# Antibody variants against UPF0235 protein H7F49_12300

The target is UPF0235 protein H7F49_12300. Its site combines a short alanine-bearing loop with neighbouring helices, strands and the C-terminal end.

Target sequence: MSKTAATTRPRSPGRLALPRPDRPRPDRPPAAELRALCDAAGRLAVRVTPGARGEEIAVVDGRVLVKVRARPEGGKATEAVRNLLAEALDLPASRLELLRGATSREKLFRVRPG

Starting antibody Fv: VH: QVQLVQSGAEVKKPGASVKVSCKASGYTFTSYLDHWVRQAPGQGLEWMGYISDDGFLIKYHQNFKDRVTMTRDTSISTAYMELSRLRSDDTAVYYCARFDGDGSPTSGFKYWGQGTTVTVSS VL: DIVMSQSPSSLSASVGDRVTITCKSSQSLSEFGDFINDLAWYQQKPGKSPKLLIYWANKLESGVPDRFSGSGSGTDFTLTISSLQPEDFATYYCQQGGKAITFGQGTKLEIK

Predicted structure:
């Protein structure tokens, strides 16, 4: 288990090119907003639109909506969602464990601490 | 055997702060959330928030957000809850609590500390 | 916050009675199906920490006598004690584990 301070990872490929901290991407909420939407057991519920024209994370009425280009077949949409969420949370994808919704648009991920 | 052992009773004046500790032993899971729940005399249970073992997730109930700080020192397996600007209605028993296992999909608290009585009186 | 309303607030019963306590949530707890009925029941005796009895609405915690059972889904949940024993006189709480944890106000079970 990494040290407490070591859980934060750089995420933005353009961070070194900017004179100040990166602005939130227009296709996703800030990481802190997503962390705040985790429930009391550290779980993050999302609704997925697979096969979308672009990739996006939005928060609407306290719900996390995720669009991915990947089609639902063979778990591809789930993996795309996991990777997009991990990037948005500034975490390795291994910290997001799918608890429910392998074949559903309603997915529940555990955000694994440490 | 899993045990959560809390620091002893505290008597405080209004406006002061209190810091309660919770030391875990026998808990072998590699990831966990340290929750805090309080109970005023003769009243029900009130959830205050949690901190994850690595501090990545911290969540405070809105009623406490401006006054509570949760921290931990993993080198001694201890979590802390500090409540500032105390007032008389903060008089309660404060509990630390944990779920069973790392990543349980349920929020049932299997493990509870023995409770720390905090009395706020002038 | 999801409000958890317990009924009754108190009751008196005799050893051997069948007791039911209900808990209603202000919002459905089954939004994501069976795994989201994240409702727990606790027993608490004076001066003691709460003791987990039931999790996931109907799963009995290890070491808890099988006279305790939980049922329900969505918004309506029930704790049943099939044959009340002397050690069962206590206060009982339900708890939901959604975005913020909330507890029912408690049901005090007293000996008649």
């Amino acid at each position: 288990m990494s040290k407490t301070a070591a859980t934060t990872r750089p995420r933005s490929p353009g961070r070194l090119a900017l004179p100040r901290p990166d602005r939130p991407r227009p296709d996703r909420p800030p990481a802190a907003e997503l962390r705040a939407l985790c429930d009391a057991a550290g779980r993050l519920a999302v609704r997925v639109t697979p096969g979308a024209r672009g990739e996006e994370i939005a928060v609407v009425d306290g719900r996390v909506l995720v669009k991915v280009r990947a089609r639902p077949e063979g778990g591809k949409a789930t993996e795309a969602v996991r990777n997009l969420l991990a990037e948005a949370l500034d975490l390795p994808a291994s910290r997001l464990e799918l608890l429910r919704g392998a074949t559903s648009r309603e997915k529940l991920f555990r955000v694994r601490p440490g | 055997q899993v045990q959560l052992v809390q620091s002893g009773a505290e008597v405080k004046k209004p406006g002061a702060s209190v810091k309660v500790s919770c030391k875990a032993s026998g808990y072998t899971f590699t990831s966990y959330l340290d929750h805090w729940v309080r109970q005023a005399p003769g009243q029900g249970l009130e959830w205050m928030g949690y901190i994850s073992d690595d501090g990545f997730l911290i969540k405070y109930h809105q009623n406490f957000k401006d006054r509570v700080t949760m921290t931990r020192d993993t080198s001694i397996s201890t979590a802390y809850m500090e409540l500032s600007r105390l007032r008389s209605d903060d008089t309660a028993v404060y509990y630390c609590a944990r779920f069973d296992g790392d990543g349980s999909p349920t929020s049932g608290f299997k493990y509870w500390g023995q409770g720390t009585t905090v009395t706020v009186s002038s | 916050d999801i409000v958890m309303s317990q009924s009754p607030s108190s009751l008196s019963a005799s050893v051997g009675d069948r007791v039911t306590i209900t808990c209603k949530s202000s919002q459905s707890l089954s939004e994501f199906g069976d795994f989201i009925n994240d409702l727990a029941w606790y027993q608490q005796k004076p001066g003691k920490s709460p003791k987990l009895l039931i999790y996931w609405a109907n799963k009995l915690e290890s070491g808890v006598p099988d006279r305790f059972s939980g049922s329900g889904s969505g918004t309506d949940f029930t704790l049943t004690i099939s044959s009340l024993q002397p050690e069962d006189f206590a206060t009982y709480y339900c708890q939901q584990g959604g975005k913020a944890i909330t507890f029912g106000q408690g049901t005090k079970l007293e000996i008649k």

All structures and effects described here are computed predictions, assessed at the interface, rather than measurements. Numbering runs sequentially along each chain. Antibody residues are marked heavy or light, and all others belong to the target. Each design is made from, and compared with, the best so far, called the incumbent.

## Design 1

Problem: What happens when heavy L33H in CDR-H1 joins light E31L and G33K in CDR-L1?

Solution: Computed binding goes down sharply. In the incumbent, heavy Leu33 rests against Ala41, light Glu31 forms a salt bridge with Arg63, and light Gly33 has no steady partner. The variant cannot be placed reliably on the target. Lost packing or added positive charge near arginines could be responsible, but the swaps are not separated here.

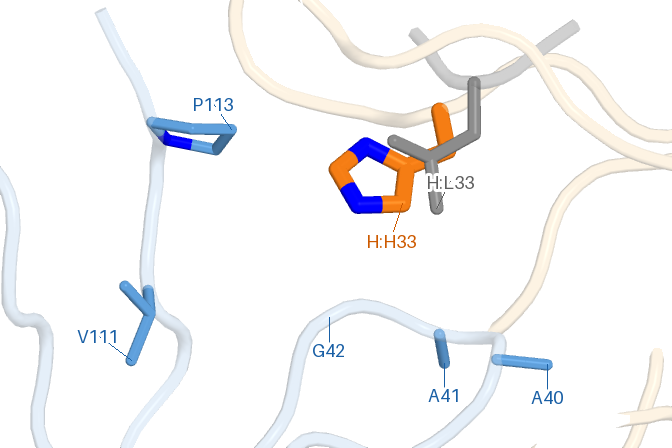
Heavy L33H near Ala40, Ala41 and Gly42, with the old side chain gray, the new one orange and target residues blue. Dashes in these pictures mark polar contacts in a single prediction; only those that persist from model to model count as bonds in the text.

## Design 2

Problem: How does heavy L33G fare alone?

Solution: The predicted effect is strongly negative, and no dependable binding arrangement emerges. Glycine removes the side chain that met Ala41 and loosens the backbone, suggesting that this small nonpolar target residue needs hydrophobic cover.

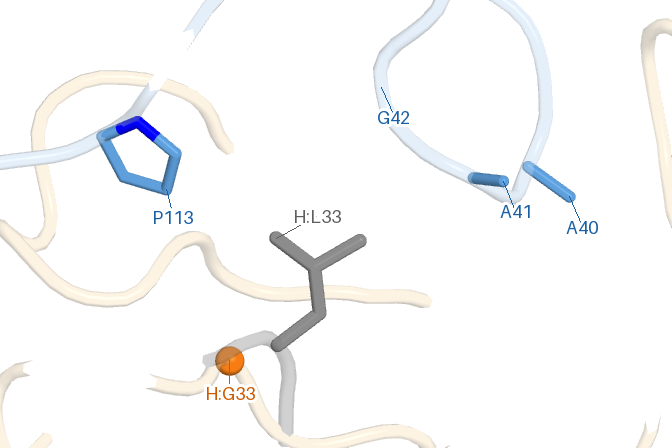
Heavy L33G overlaid on the incumbent's pose, beside Ala40, Ala41 and Gly42.

## Design 3

Problem: What does heavy L57F do in CDR-H2?

Solution: The modelled interaction gets stronger, making this the incumbent. Leucine touched Arg35 and Val111. Phenylalanine keeps both and also reaches Cys38 and Gly42, so its broad ring plausibly fills this patch more fully. Elsewhere, heavy His35 gains packing against Ala40, while heavy Asp54 loses it against Pro113.

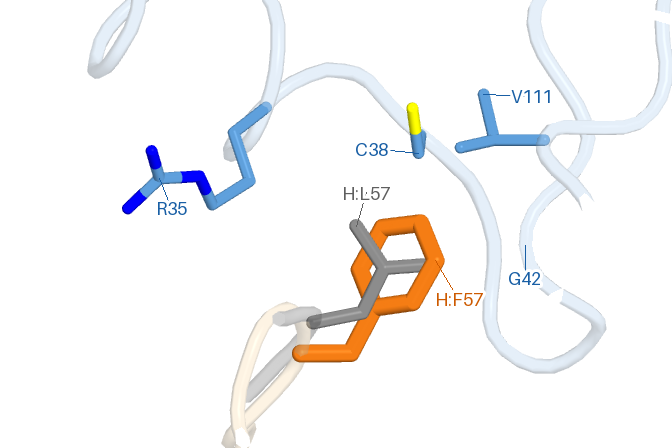
Heavy L57F among Arg35, Cys38, Gly42 and Val111.

## Design 4

Problem: What follows from combining heavy F57I with light F35D in CDR-L1 and light K99I in CDR-L3?

Solution: Computed binding goes down, so the incumbent stays. Heavy Ile57 retains only Cys38 from the ring's partners. Light Phe35 lay against Leu108, whereas aspartate finds no lasting contact. Light Ile99 gives up lysine's contact with Leu37, keeps Asp39 and adds a backbone hydrogen bond to Ala40. Lost hydrophobic packing may outweigh the gains here and elsewhere, though no single swap can be blamed.

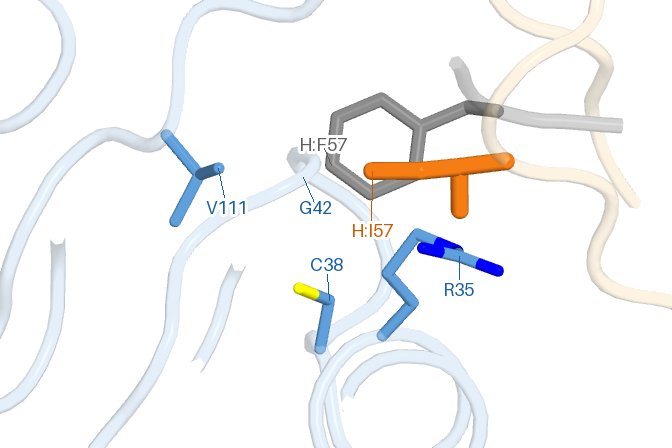
Heavy F57I with Arg35, Cys38, Gly42 and Val111.

## Design 5

Problem: How does the interface respond to light I101W in CDR-L3?

Solution: The modelled interaction gets much weaker. Light Ile101 sat against Ala40, and with tryptophan the complex is no longer confidently predicted. The bulky indole probably cannot fit where both antibody chains close around this target loop.

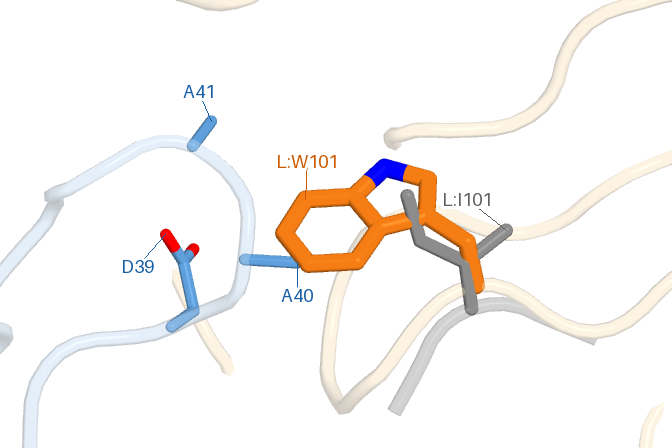
Light I101W overlaid on the incumbent's pose, beside Asp39, Ala40 and Ala41.

## Design 6

Problem: What is the joint effect of heavy H35F in CDR-H1, heavy D54W in CDR-H2 and light F32W in CDR-L1?

Solution: Computed binding drops steeply, with no trustworthy pose. Heavy His35 hydrogen-bonded to the Ala40 backbone, heavy Asp54 paired with Arg95, and light Phe32 contacted Val46, Arg47, Arg63 and Glu106. The new heavy side chains cannot reproduce that hydrogen bond or salt bridge. This is a possible cause, although crowding by the light tryptophan could also contribute.

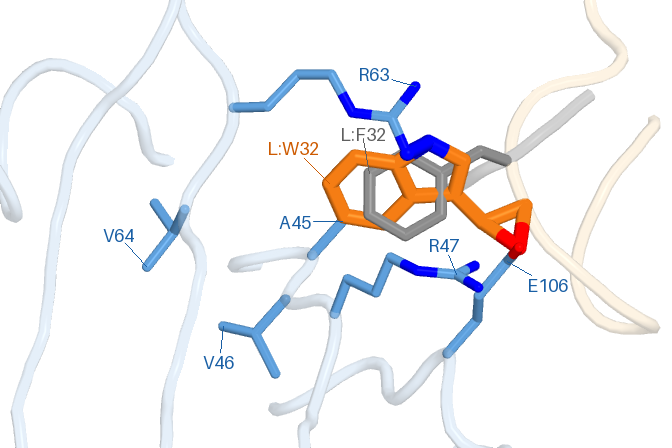
Light F32W near Val46, Arg47, Arg63 and Glu106.

## Design 7

Problem: Which way does light D38Y, in CDR-L1, move the prediction?

Solution: Its predicted effect is large and negative. Light Asp38 lay against Arg43 in a salt bridge, while the tyrosine variant has no reliable placement. A large neutral ring presumably suits this arginine less well than a compact carboxylate.

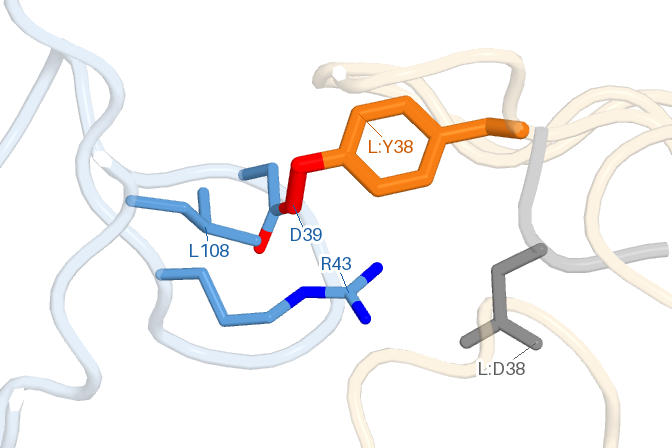
Light D38Y with Asp39, Arg43 and Leu108.

## Design 8

Problem: What comes of heavy S107T in CDR-H3?

Solution: Computed binding goes up, and the swap is carried forward alongside heavy Phe57. Serine only grazed Arg43, and threonine brushes Ala41 as well. Its extra methyl group may fill a little space or steady the loop, but such faint contacts do not fully explain the gain.

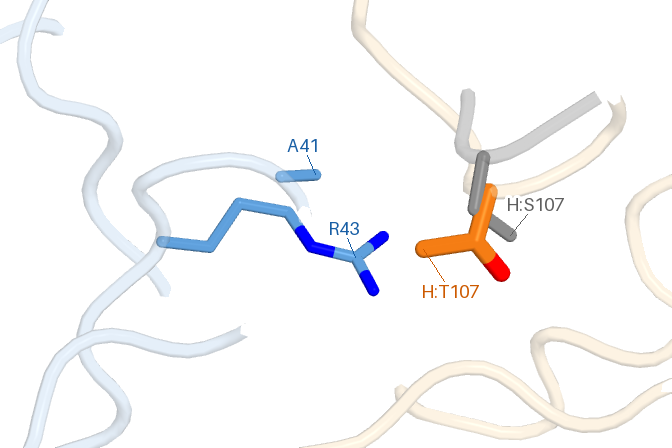
Heavy S107T beside Ala41 and Arg43.

## Design 9

Problem: How do heavy D53L and F56D, both in CDR-H2, fare with light E31W?

Solution: The modelled interaction becomes far weaker, leaving the pose uncertain. Heavy Phe56 nestled against Arg35, Leu91 and Val111. Heavy Asp53 merely skimmed Pro113 and Gly114, and light Glu31 has no steady contact in this incumbent. Losing the ring is the obvious suspect, but this design alone cannot establish that.

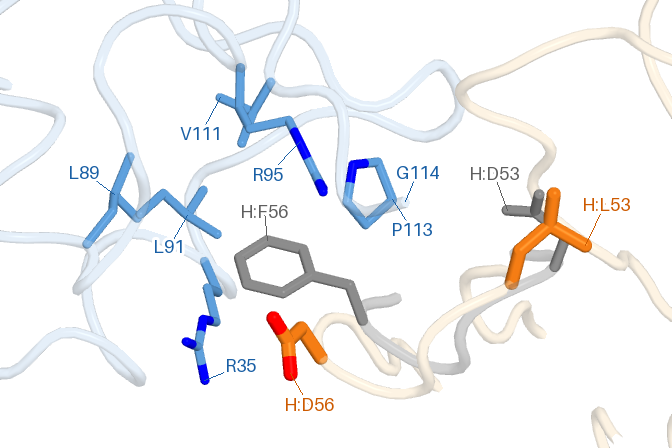
Heavy F56D and D53L near Arg35, Leu91, Val111, Pro113 and Gly114.

## Design 10

Problem: What does light K99L do by itself?

Solution: The predicted effect is negative, and the incumbent keeps its lysine. That residue loosely bordered the stretch from Ala36 to Ala40, whereas leucine settles against Leu37. Heavy Ser52 and Asp54 also gain contacts at the target's C-terminus. Removing a positive charge near Asp39 might cost something, but the contacts give no clear explanation.

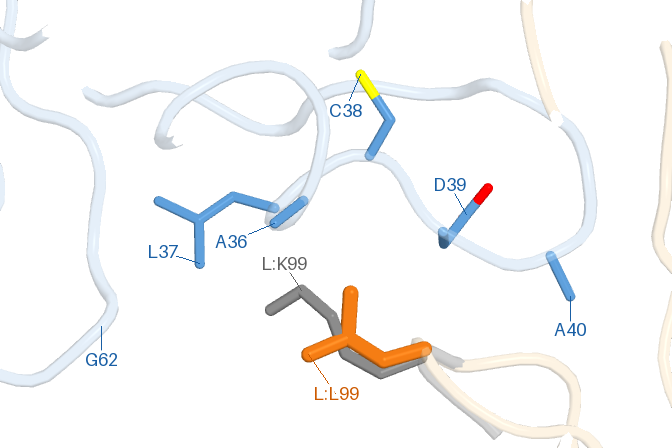
Light K99L along the target stretch from Ala36 to Ala40.

## Design 11

Problem: What results from heavy S104T in CDR-H3?

Solution: Computed binding is essentially unchanged, and the swap is not kept. Neither serine nor threonine engages the target consistently, so the added methyl group probably has little to act on.

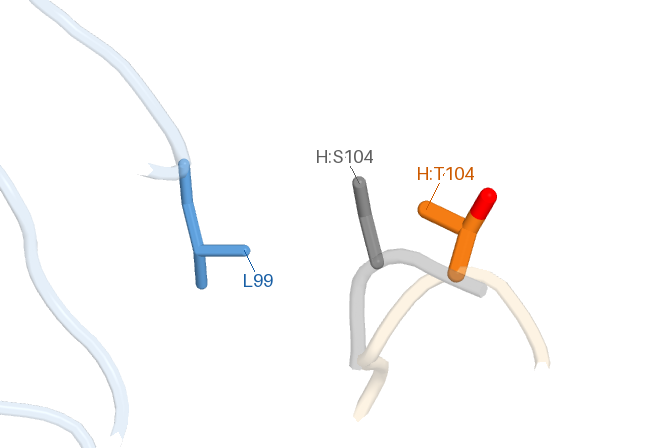
Heavy S104T with the target's Leu99.

## Design 12

Problem: How does a design with heavy D53I, light G33R and light I101M compare?

Solution: Computed binding goes far down. Previously, heavy Asp53 grazed Pro113 and Gly114, light Gly33 had no regular partner, and light Ile101 met Ala40. Without a credible model of the new complex, altered loop shape, added positive charge and crowding at Ala40 all remain possible causes.

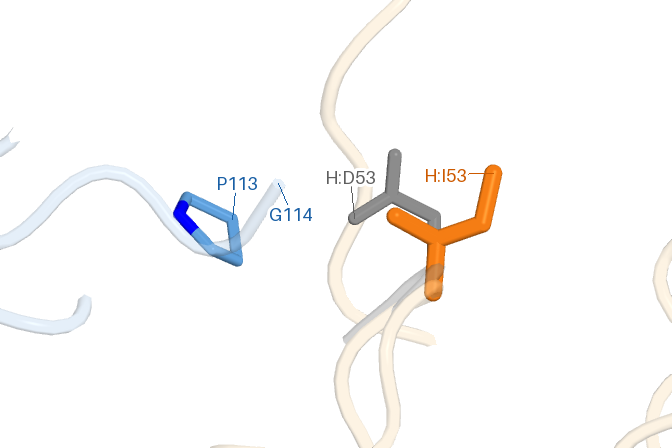
Heavy D53I beside Pro113 and Gly114.

## Design 13

Problem: What happens with heavy F56D as the only swap?

Solution: A strongly negative predicted effect follows. Phenylalanine covered Arg35, Leu91 and Val111, while aspartate yields no convincing pose. Even with an arginine nearby, a short charged group seems poorly suited to this largely nonpolar patch. The swap suffices for a loss like that in Design 9, without showing that its companions there were harmless.

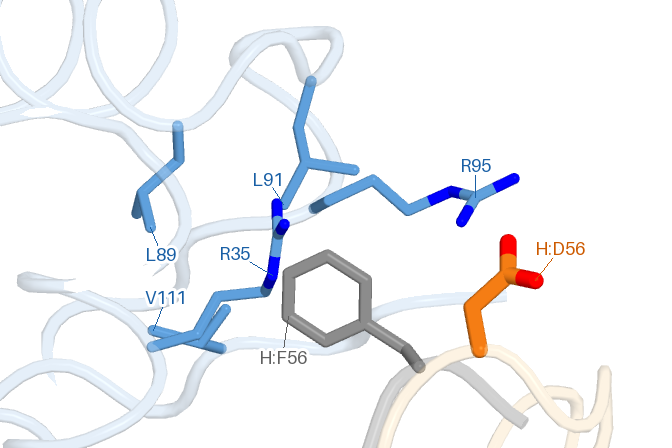
Heavy F56D among Arg35, Leu89, Leu91, Arg95 and Val111.

## Design 14

Problem: What do heavy F57L, light K99L and light I101V do together?

Solution: The modelled interaction gets stronger, and all three swaps enter the incumbent. Heavy Leu57 keeps Arg35, Cys38 and Val111 but loses Gly42. Light Leu99 replaces lysine's glancing contacts with packing against Leu37, and light Val101 touches Ala40 more lightly than isoleucine did. Meanwhile, heavy Phe56 reaches Leu89 and heavy Thr107 settles onto Ala40 and Ala41, although light Gly97 loses its backbone hydrogen bond to Arg43.

Light K99L alone was unfavorable, and phenylalanine earlier beat leucine at heavy 57, so context appears to matter. The smaller valine may let the target loop seat differently, but no design tests it alone.

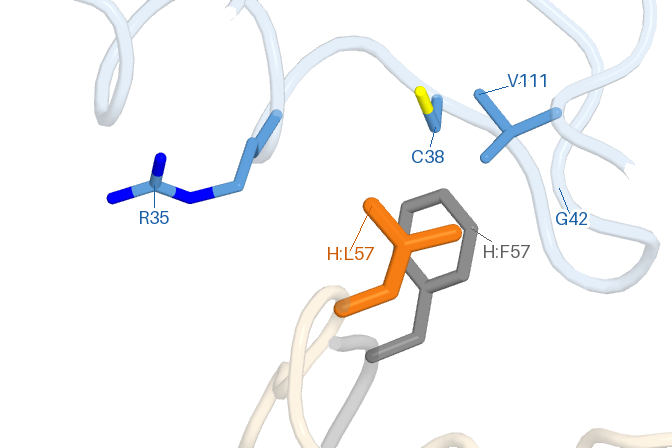
Heavy F57L with Arg35, Cys38, Gly42 and Val111.

## What this target wants

Design 14 is the best overall, with far stronger predicted binding than the start. It differs by heavy S107T, light K99L and light I101V.

Final Fv: VH: QVQLVQSGAEVKKPGASVKVSCKASGYTFTSYLDHWVRQAPGQGLEWMGYISDDGFLIKYHQNFKDRVTMTRDTSISTAYMELSRLRSDDTAVYYCARFDGDGSPTTGFKYWGQGTTVTVSS VL: DIVMSQSPSSLSASVGDRVTITCKSSQSLSEFGDFINDLAWYQQKPGKSPKLLIYWANKLESGVPDRFSGSGSGTDFTLTISSLQPEDFATYYCQQGGLAVTFGQGTKLEIK

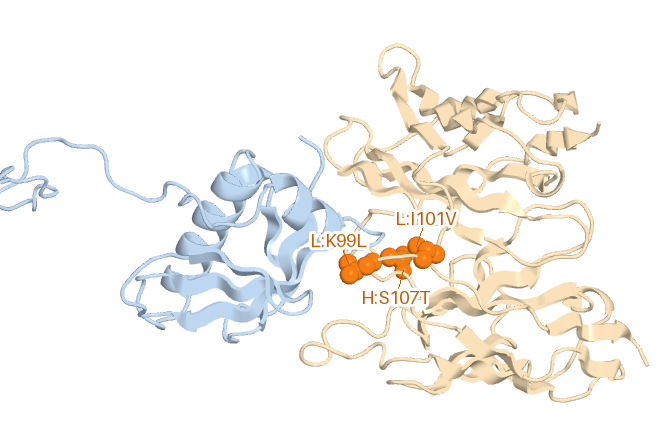
The final complex, with the target pale blue, the antibody pale orange and side chains that differ from the start as orange spheres.

The predictions favor a close fit around Ala40 and Ala41, with leucine at heavy 33, threonine at heavy 107 and a modest aliphatic residue at light 101. Heavy His35, Tyr50 and Lys59 and light Gly98 hydrogen-bond to the target backbone in and beside this loop, though none is tested alone.

The patch around Leu91 and Val111 favors hydrophobic cover: phenylalanine at heavy 56 and, depending on context, phenylalanine or leucine at heavy 57. Light Phe35 covers the strands around Leu108. Light Leu99 is favored only with its accompanying swaps.

Acidic partners suit the flanking arginines, most clearly light Asp38 at Arg43 and less certainly heavy Asp54 at Arg95. The predictions argue against losing these salt bridges, stripping the side chain from heavy 33, putting an acid at heavy 56 or placing a bulky ring at light 101.